A binder at this site on ribosome-binding factor A, from a Phycisphaerae bacterium, faced a mixed chemical problem: helix, strand and loop placed hydrophobic side chains among charged groups and exposed backbone. Covering such a surface displaces water, and any polar group that becomes buried needs a new partner.

Target sequence: MSIRTEKIGSLIRRIVSETLLREVSDPRIDGLVSITKVEVTADLREARVYVSLLGNKNPAPTVLEGLRSATHRFHRELKEQLTMRTVPHVSFHLDESLKKEADVLRKIDEAMGRVPPSEAADDPVADKD

Starting nanobody: QVQLQESGGGLVQAGGSLRLSCAASGTTISIAQVGWYRQAPGKEREFVATITRYRPPSYADSVKGRFTISRDNAKNTVYLQMNSLKPEDTAVYYCAVLPSALTDNVYWGQGTQVTVSS

Predicted structure:
């Protein structure tokens, strides 16, 4: 990824995030939604928007359908805010690197000092469910 | 730094009501994504409700119709009105804030205990 495509990706990430929070009201999009990264192709024709979901009632495919239903609104905002002759087409994808949110939440109690770290356990057999 | 303080928990009889509060500093609730989550003893933390600026609030099926999430932007505070409480609502309740969609860093409060007796 070139420095130019990284800068364009960062701009798209900001615009998409603002548009999502300000203008997209589709009820399929529930819970906490983060735009974790945007990957722009070298020819600047496509932008892959990766999202992270926390605590959504709807399953991830349904949330993604809600995001995709607003693609024309995201594209319009990109067209208005970017100074490019041709703006990239936006597609939405689940960021699988964060699918372990349940494991992270379990460790928050420990990090917040509610329970001391229980690392006295020598066997890691309790690291699963 | 973002800080969240939950309050309003306590002991209540089944059928009763409580209102939880989540006061925030270091972030602006009116433009954030905010949720309530709960964790019962021996269970995973689970989704209860979310509120964002432009989308309708969302609720877990187990609390829909009984709980209402709201916010007071002037006080930078989010509320969870809990009505018709049941013993299975017993848990530590946490508020969580995602200050913008530009980060995946979720900030959590310390929690407030809710105990519903039969």

All structures and binding changes described here were predicted by computation, not observed in experiments. Numbering is sequential along each chain and follows no antibody scheme.

At the start, the nanobody's CDR2 lay against the target loop around Ile29, CDR3 reached target Arg13 and Ser34, and the framework covered target Leu54. Each round mutated the best design so far, called the parent.

## Round 1: Q33Y, T50Y, S100F

Together, Q33Y, T50Y and S100F gave a large predicted loss and were dropped. Binder Gln33 had hydrogen-bonded to the backbone of target Val33 and rested against Leu21 and Leu32. Binder Thr50 had met target Gly31, while Ser100 grazed target Leu21. The variant could not be placed reliably, so crowding by three new rings was only a plausible explanation.

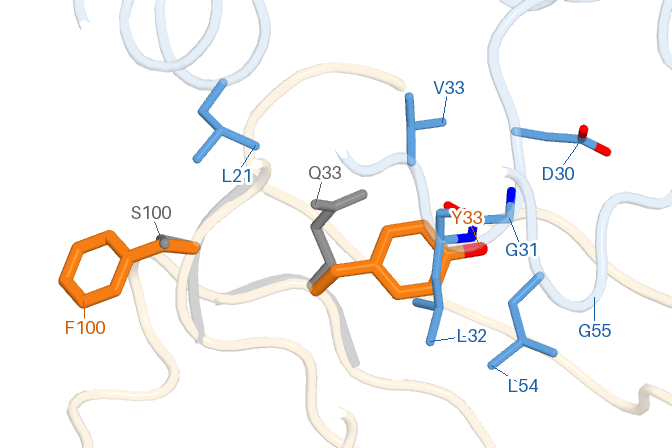
Q33Y and S100F are overlaid on the parent's pose near target Leu21, Leu32 and Val33, with old side chains gray, new ones orange and target residues blue. These views use one predicted model apiece and draw its polar contacts as dashes; a bond that most other predictions lack is treated as absent in the text.

## Round 2: I29V, T103N

I29V with T103N produced a predicted gain, and both entered the parent. Binder residue 29 had no lasting target contact in either form, and residue 103 kept its backbone hydrogen bond to target Ser34. Elsewhere, binder Val106 gained contact with target Leu32. The benefit may have been indirect, and neither mutation could be credited alone.

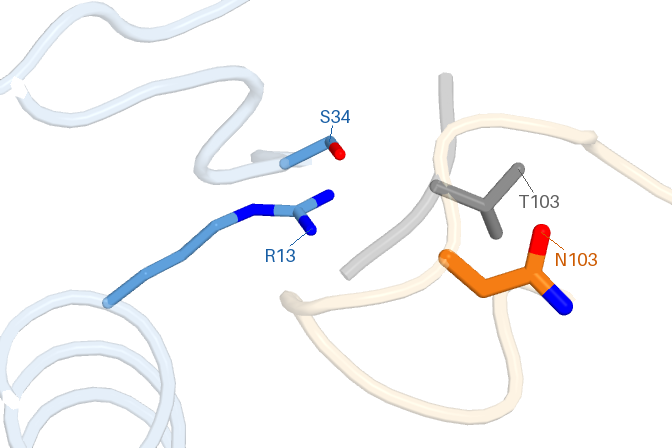
T103N is shown beside target Arg13 and Ser34.

## Round 3: R53S, L98M, L102V

The variant carrying R53S, L98M and L102V was expected to be a weaker binder, so the parent stayed. Binder Leu98 had lain against target Leu32 and Ser34, and binder Leu102 against target Arg13 and Ser17, whereas Arg53 had only brushed the target. Reshaping the two leucines may have spoiled their fit, though no dependable pose emerged to show it.

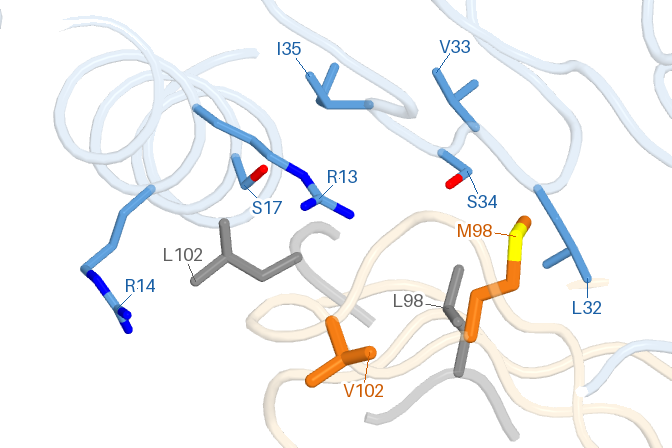
L102V and L98M appear with target Arg13, Ser17, Leu32 and Ser34.

## Round 4: R55W, V106K, Y107K

R55W, V106K and Y107K brought a large predicted loss and were discarded. Binder Arg55 had hydrogen-bonded to the backbone of target Leu20, Val24 and Ile29. Binder Val106 had contacted target Leu32 and Leu54, while Tyr107 had no steady partner. The new pose was uncertain, but removing arginine's donors or putting a charge beside leucines could each have been costly.

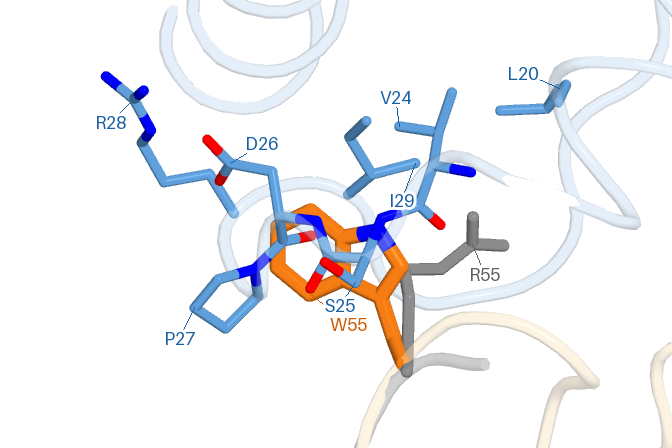
R55W is overlaid on the parent's pose near target Leu20, Val24 and Ile29.

## Round 5: S100E

On its own, S100E led to a predicted loss and was not kept. Binder Ser100 had made only glancing contact with target Leu21. A carboxylate may have been poorly suited to that hydrophobic neighbor, but the variant yielded no trustworthy structure.

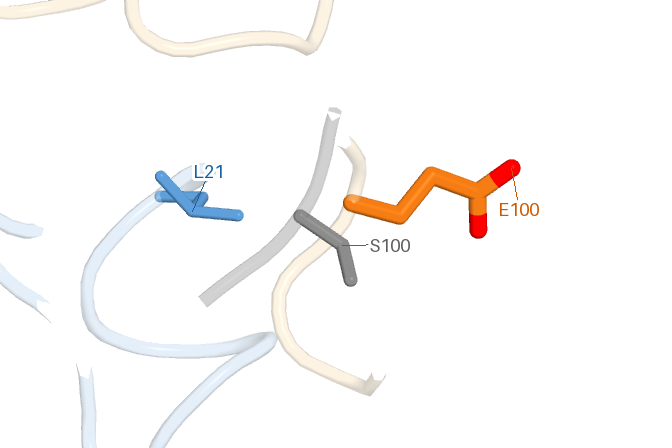
S100E is drawn next to target Leu21.

## Round 6: S58D

With S58D, the nanobody was expected to be a much weaker binder, and serine was retained. Binder Ser58 had hydrogen-bonded to target Asp30. Although the variant's placement was unresolved, the likely chemistry was simple: aspartate removed a hydroxyl donor and set one negative charge against another.

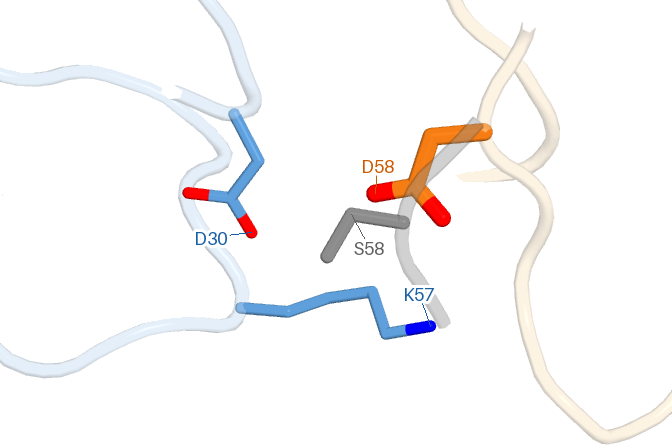
S58D is shown with target Asp30 and Lys57.

## Round 7: V34M

V34M resulted in a large predicted loss and was set aside. Binder Val34 had scarcely reached target Leu32, and the variant had no reliable pose, so contacts did not explain the result. The longer methionine might have disturbed the nanobody's own packing.

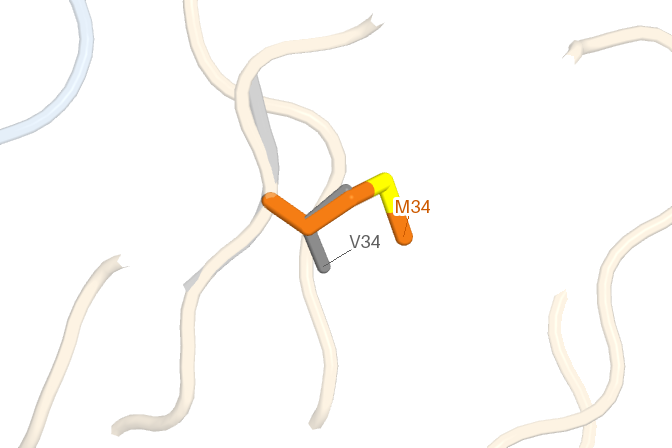
V34M is overlaid on the parent's pose, with no target residue close enough to draw.

## Round 8: D104I

D104I was expected to make a stronger binder and was carried forward. Binder Asp104 had skimmed target Ser34 and Thr36, and isoleucine sat just as lightly against target Arg13 and Ser34. These contacts offered little explanation, although shedding a charge at the interface edge may have lowered the cost of displacing water.

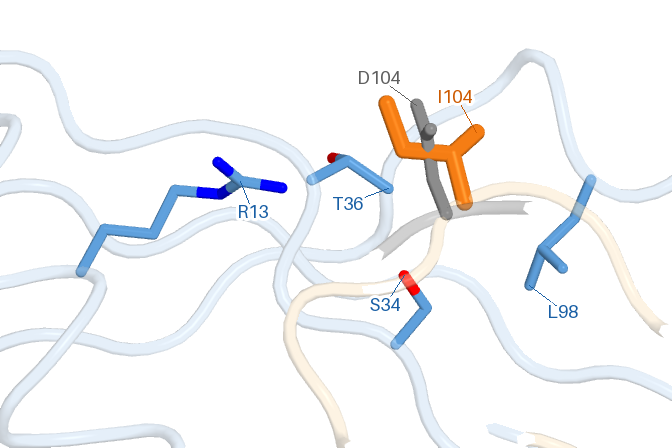
D104I appears among target Arg13, Ser34, Thr36 and Leu98.

## Round 9: Y54N

For Y54N the outcome was a predicted gain, making this variant the parent. Binder Tyr54 had leaned on target Leu21 and Arg22; asparagine instead hydrogen-bonded to the backbone of target Val24. Neighboring binder Arg53 also settled against target Arg22. A compact amide appeared to suit this helix end, where backbone groups often lack partners.

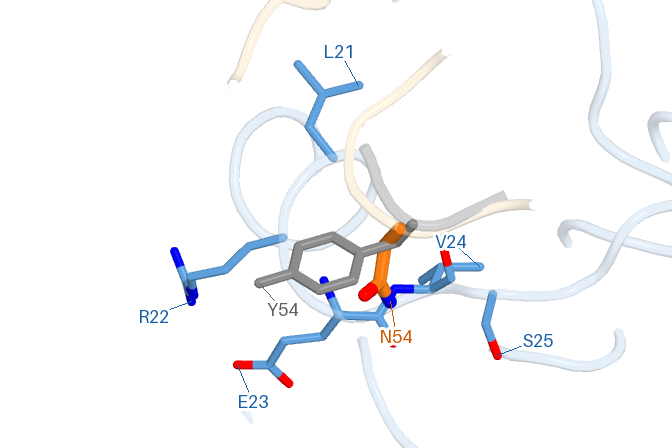
Y54N is shown along target Leu21 through Ser25.

## Round 10: T52V

T52V left predicted binding essentially unchanged, and the parent stood. Binder Thr52 had lightly touched target Gly31. The similarly sized valine added a faint contact with target Leu21, while binder Ser58 lost its packing against target Asp30. Threonine's hydroxyl seemed to matter little here.

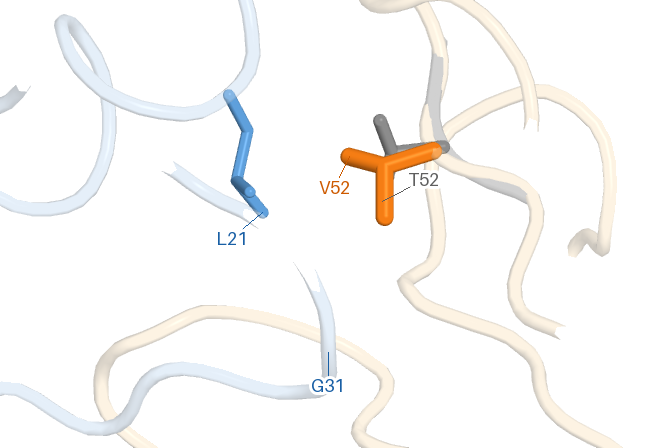
T52V is drawn near target Leu21 and Gly31, with the parent overlaid on the new pose.

## Round 11: N54L, L102I

Pairing N54L with L102I gave a predicted loss, and neither was adopted. Binder Leu54 spread across target residues 22 to 25 but gave up the hydrogen bond to Val24. Binder Ile102 kept its contacts with target Arg13 and Arg14, trading packing against Ser17 for a backbone hydrogen bond. Broader contact at binder position 54 perhaps failed to repay the missing polar bond, though the two effects were not separated.

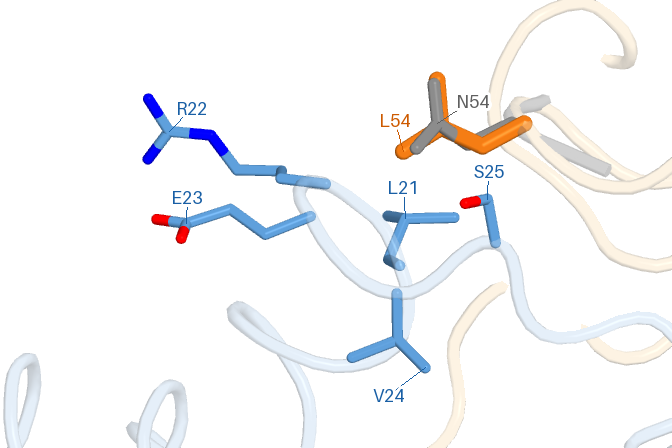
N54L is shown beside target Leu21 through Ser25, with the parent overlaid on the new pose.

## Round 12: T50S, T52V, V106P

The combination of T50S, T52V and V106P was expected to be a stronger binder and became the parent. Binder Ser50 preserved threonine's hydrogen bond to the backbone of target Gly31, and Val52 remained peripheral. Binder Pro106 contacted target Leu54 but no longer Leu32. As the pose shifted, binder Asn54 gained a bond to the backbone of target Leu21, and Arg55 lost packing against target Asp26.

Since T52V alone had been neutral, the gain probably needed at least one of the other mutations. Stiffening of CDR3 by proline was one possibility.

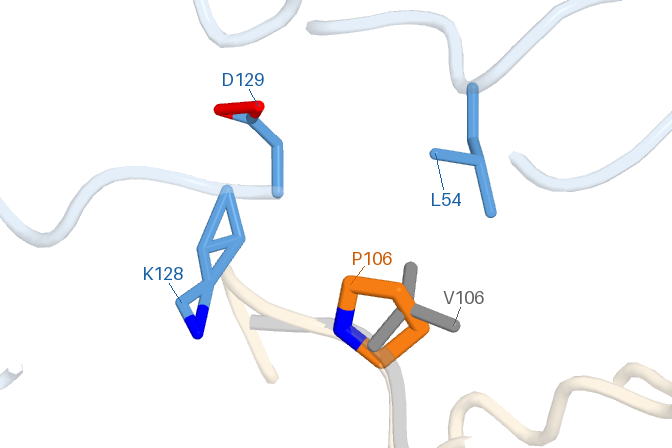
V106P appears with target Leu54, Lys128 and Asp129, with the parent overlaid on the new pose.

## Round 13: Q33F, Y59W

Q33F plus Y59W incurred a large predicted loss, leaving the parent in place. Phenylalanine could not reproduce binder Gln33's side-chain hydrogen bond to target Val33, while binder Tyr59 had hardly met target Lys57. No convincing pose was found. As in round 1, a ring at binder position 33 was suspect, but it was never tested alone.

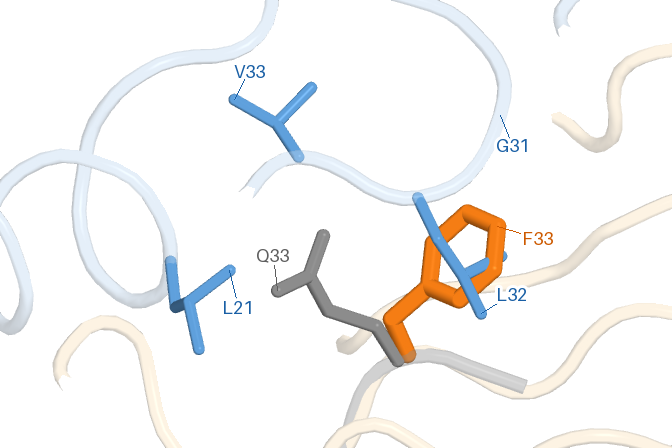
Q33F is overlaid on the parent's pose near target Leu21, Gly31, Leu32 and Val33.

## Round 14: S50T, N103S, P106A

After S50T, N103S and P106A, the design was expected to be a weaker binder and was dropped. Binder Thr50 lacked the hydrogen bond to target Gly31, Ala106 only grazed target Leu54, and Ser103 kept its backbone bond to target Ser34. In the shifted pose, binder Arg55 lost its bonds to target Leu20 and Val24, and binder Phe47 left target Asn56. Threonine had bonded to Gly31 in an earlier parent, so the loss seemed to depend on context.

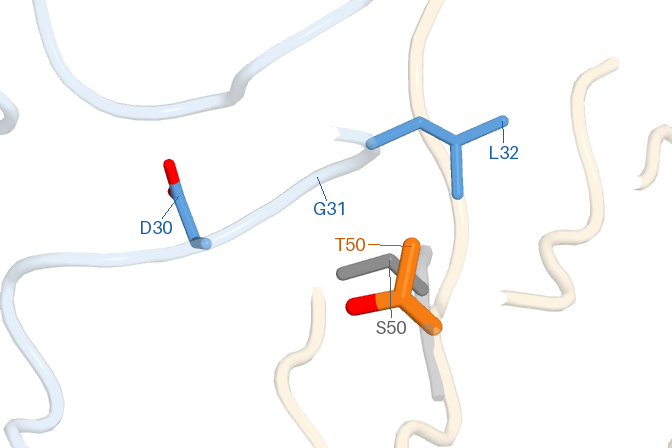
S50T is shown with target Asp30, Gly31 and Leu32.

## Round 15: N54D, R55F, N103H

N54D, R55F and N103H amounted to a large predicted loss and were rejected. Binder Asp54 had no steady target contact, and Phe55 lay against target Leu21, Arg22, Val24 and Ser25 without arginine's hydrogen bonds. Binder His103 retained the backbone bond to target Ser34. The pose moved, and binder Ser58 lost its bond to target Asp30. Removing two adjacent donor side chains was the likeliest cause.

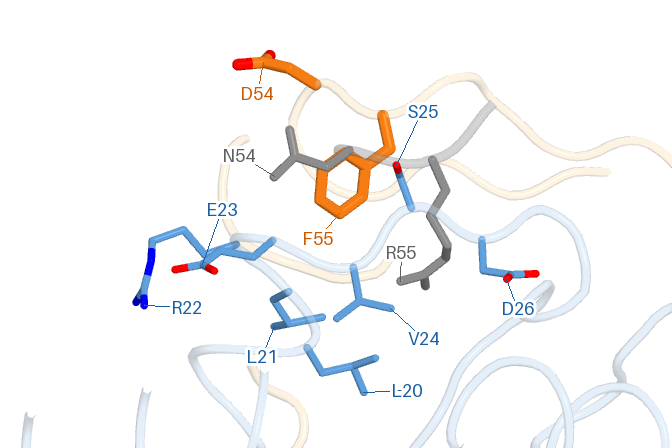
R55F and N54D are drawn along target Leu20 through Asp26.

## Round 16: R55Y

R55Y alone registered a predicted loss, so arginine stayed. Binder Tyr55 contacted target Leu20, Val24, Ser25 and Ile29 and still bonded to the Leu20 backbone, but the bonds to Val24 and Ile29 disappeared. This suggested that one hydroxyl and extra packing could not replace a guanidinium group donating in several directions.

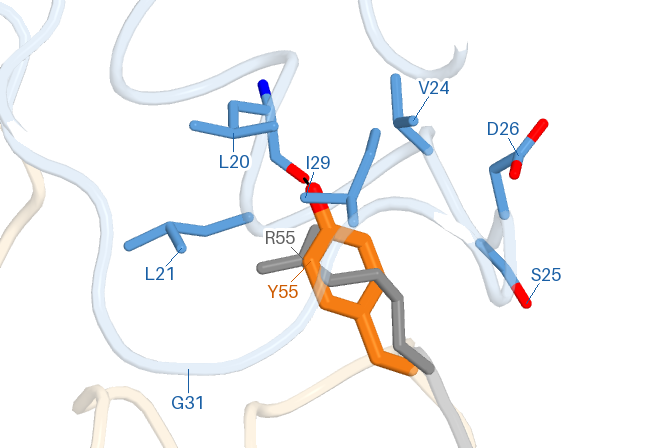
R55Y is shown among target Leu20, Val24, Ser25 and Ile29.

## The resulting design

The round 12 variant was best overall, a large predicted gain over the start. It carried I29V, T50S, T52V, Y54N, T103N, D104I and V106P.

Final sequence: QVQLQESGGGLVQAGGSLRLSCAASGTTVSIAQVGWYRQAPGKEREFVASIVRNRPPSYADSVKGRFTISRDNAKNTVYLQMNSLKPEDTAVYYCAVLPSALNINPYWGQGTQVTVSS

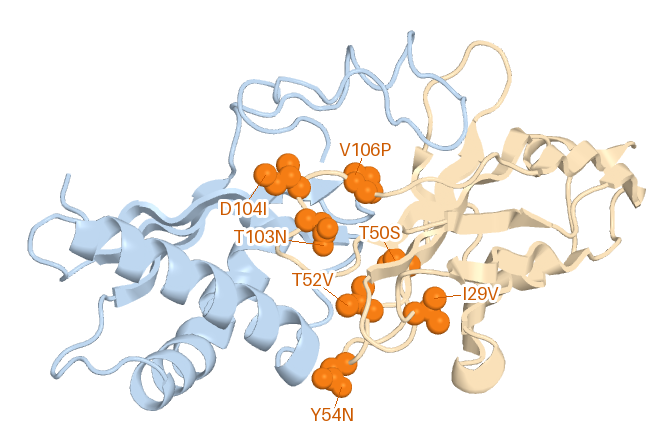
The final complex shows the target in pale blue and the binder in pale orange, with side chains that differ from the start as orange spheres.

## What the predictions favored

The predictions favored CDR2 hydrogen-bond donors: Asn54 and Arg55 facing the target backbone between Leu20 and Ile29, a small hydroxyl at binder position 50 facing target Gly31, and Ser58 facing target Asp30. In CDR1, Gln33 supplied an amide for the backbone of target Val33.

Binder residues 101 to 103 bonded through their backbone to target Ile35, Arg13 and Ser34. Nonpolar binder side chains completed the fit, with Leu98 on target Leu32, Ala101 and Leu102 on the helix, and Pro106 and Trp108 on target Leu54, alongside framework Tyr37.

Single mutations argued against acids at binder positions 58, 100 and 104, methionine at 34, and tyrosine at 54 or 55. Combined mutations cast less certain doubt on rings at 33 and lysine at 106. Where the target exposed backbone, well-placed donors were generally predicted to serve better than added hydrophobic bulk.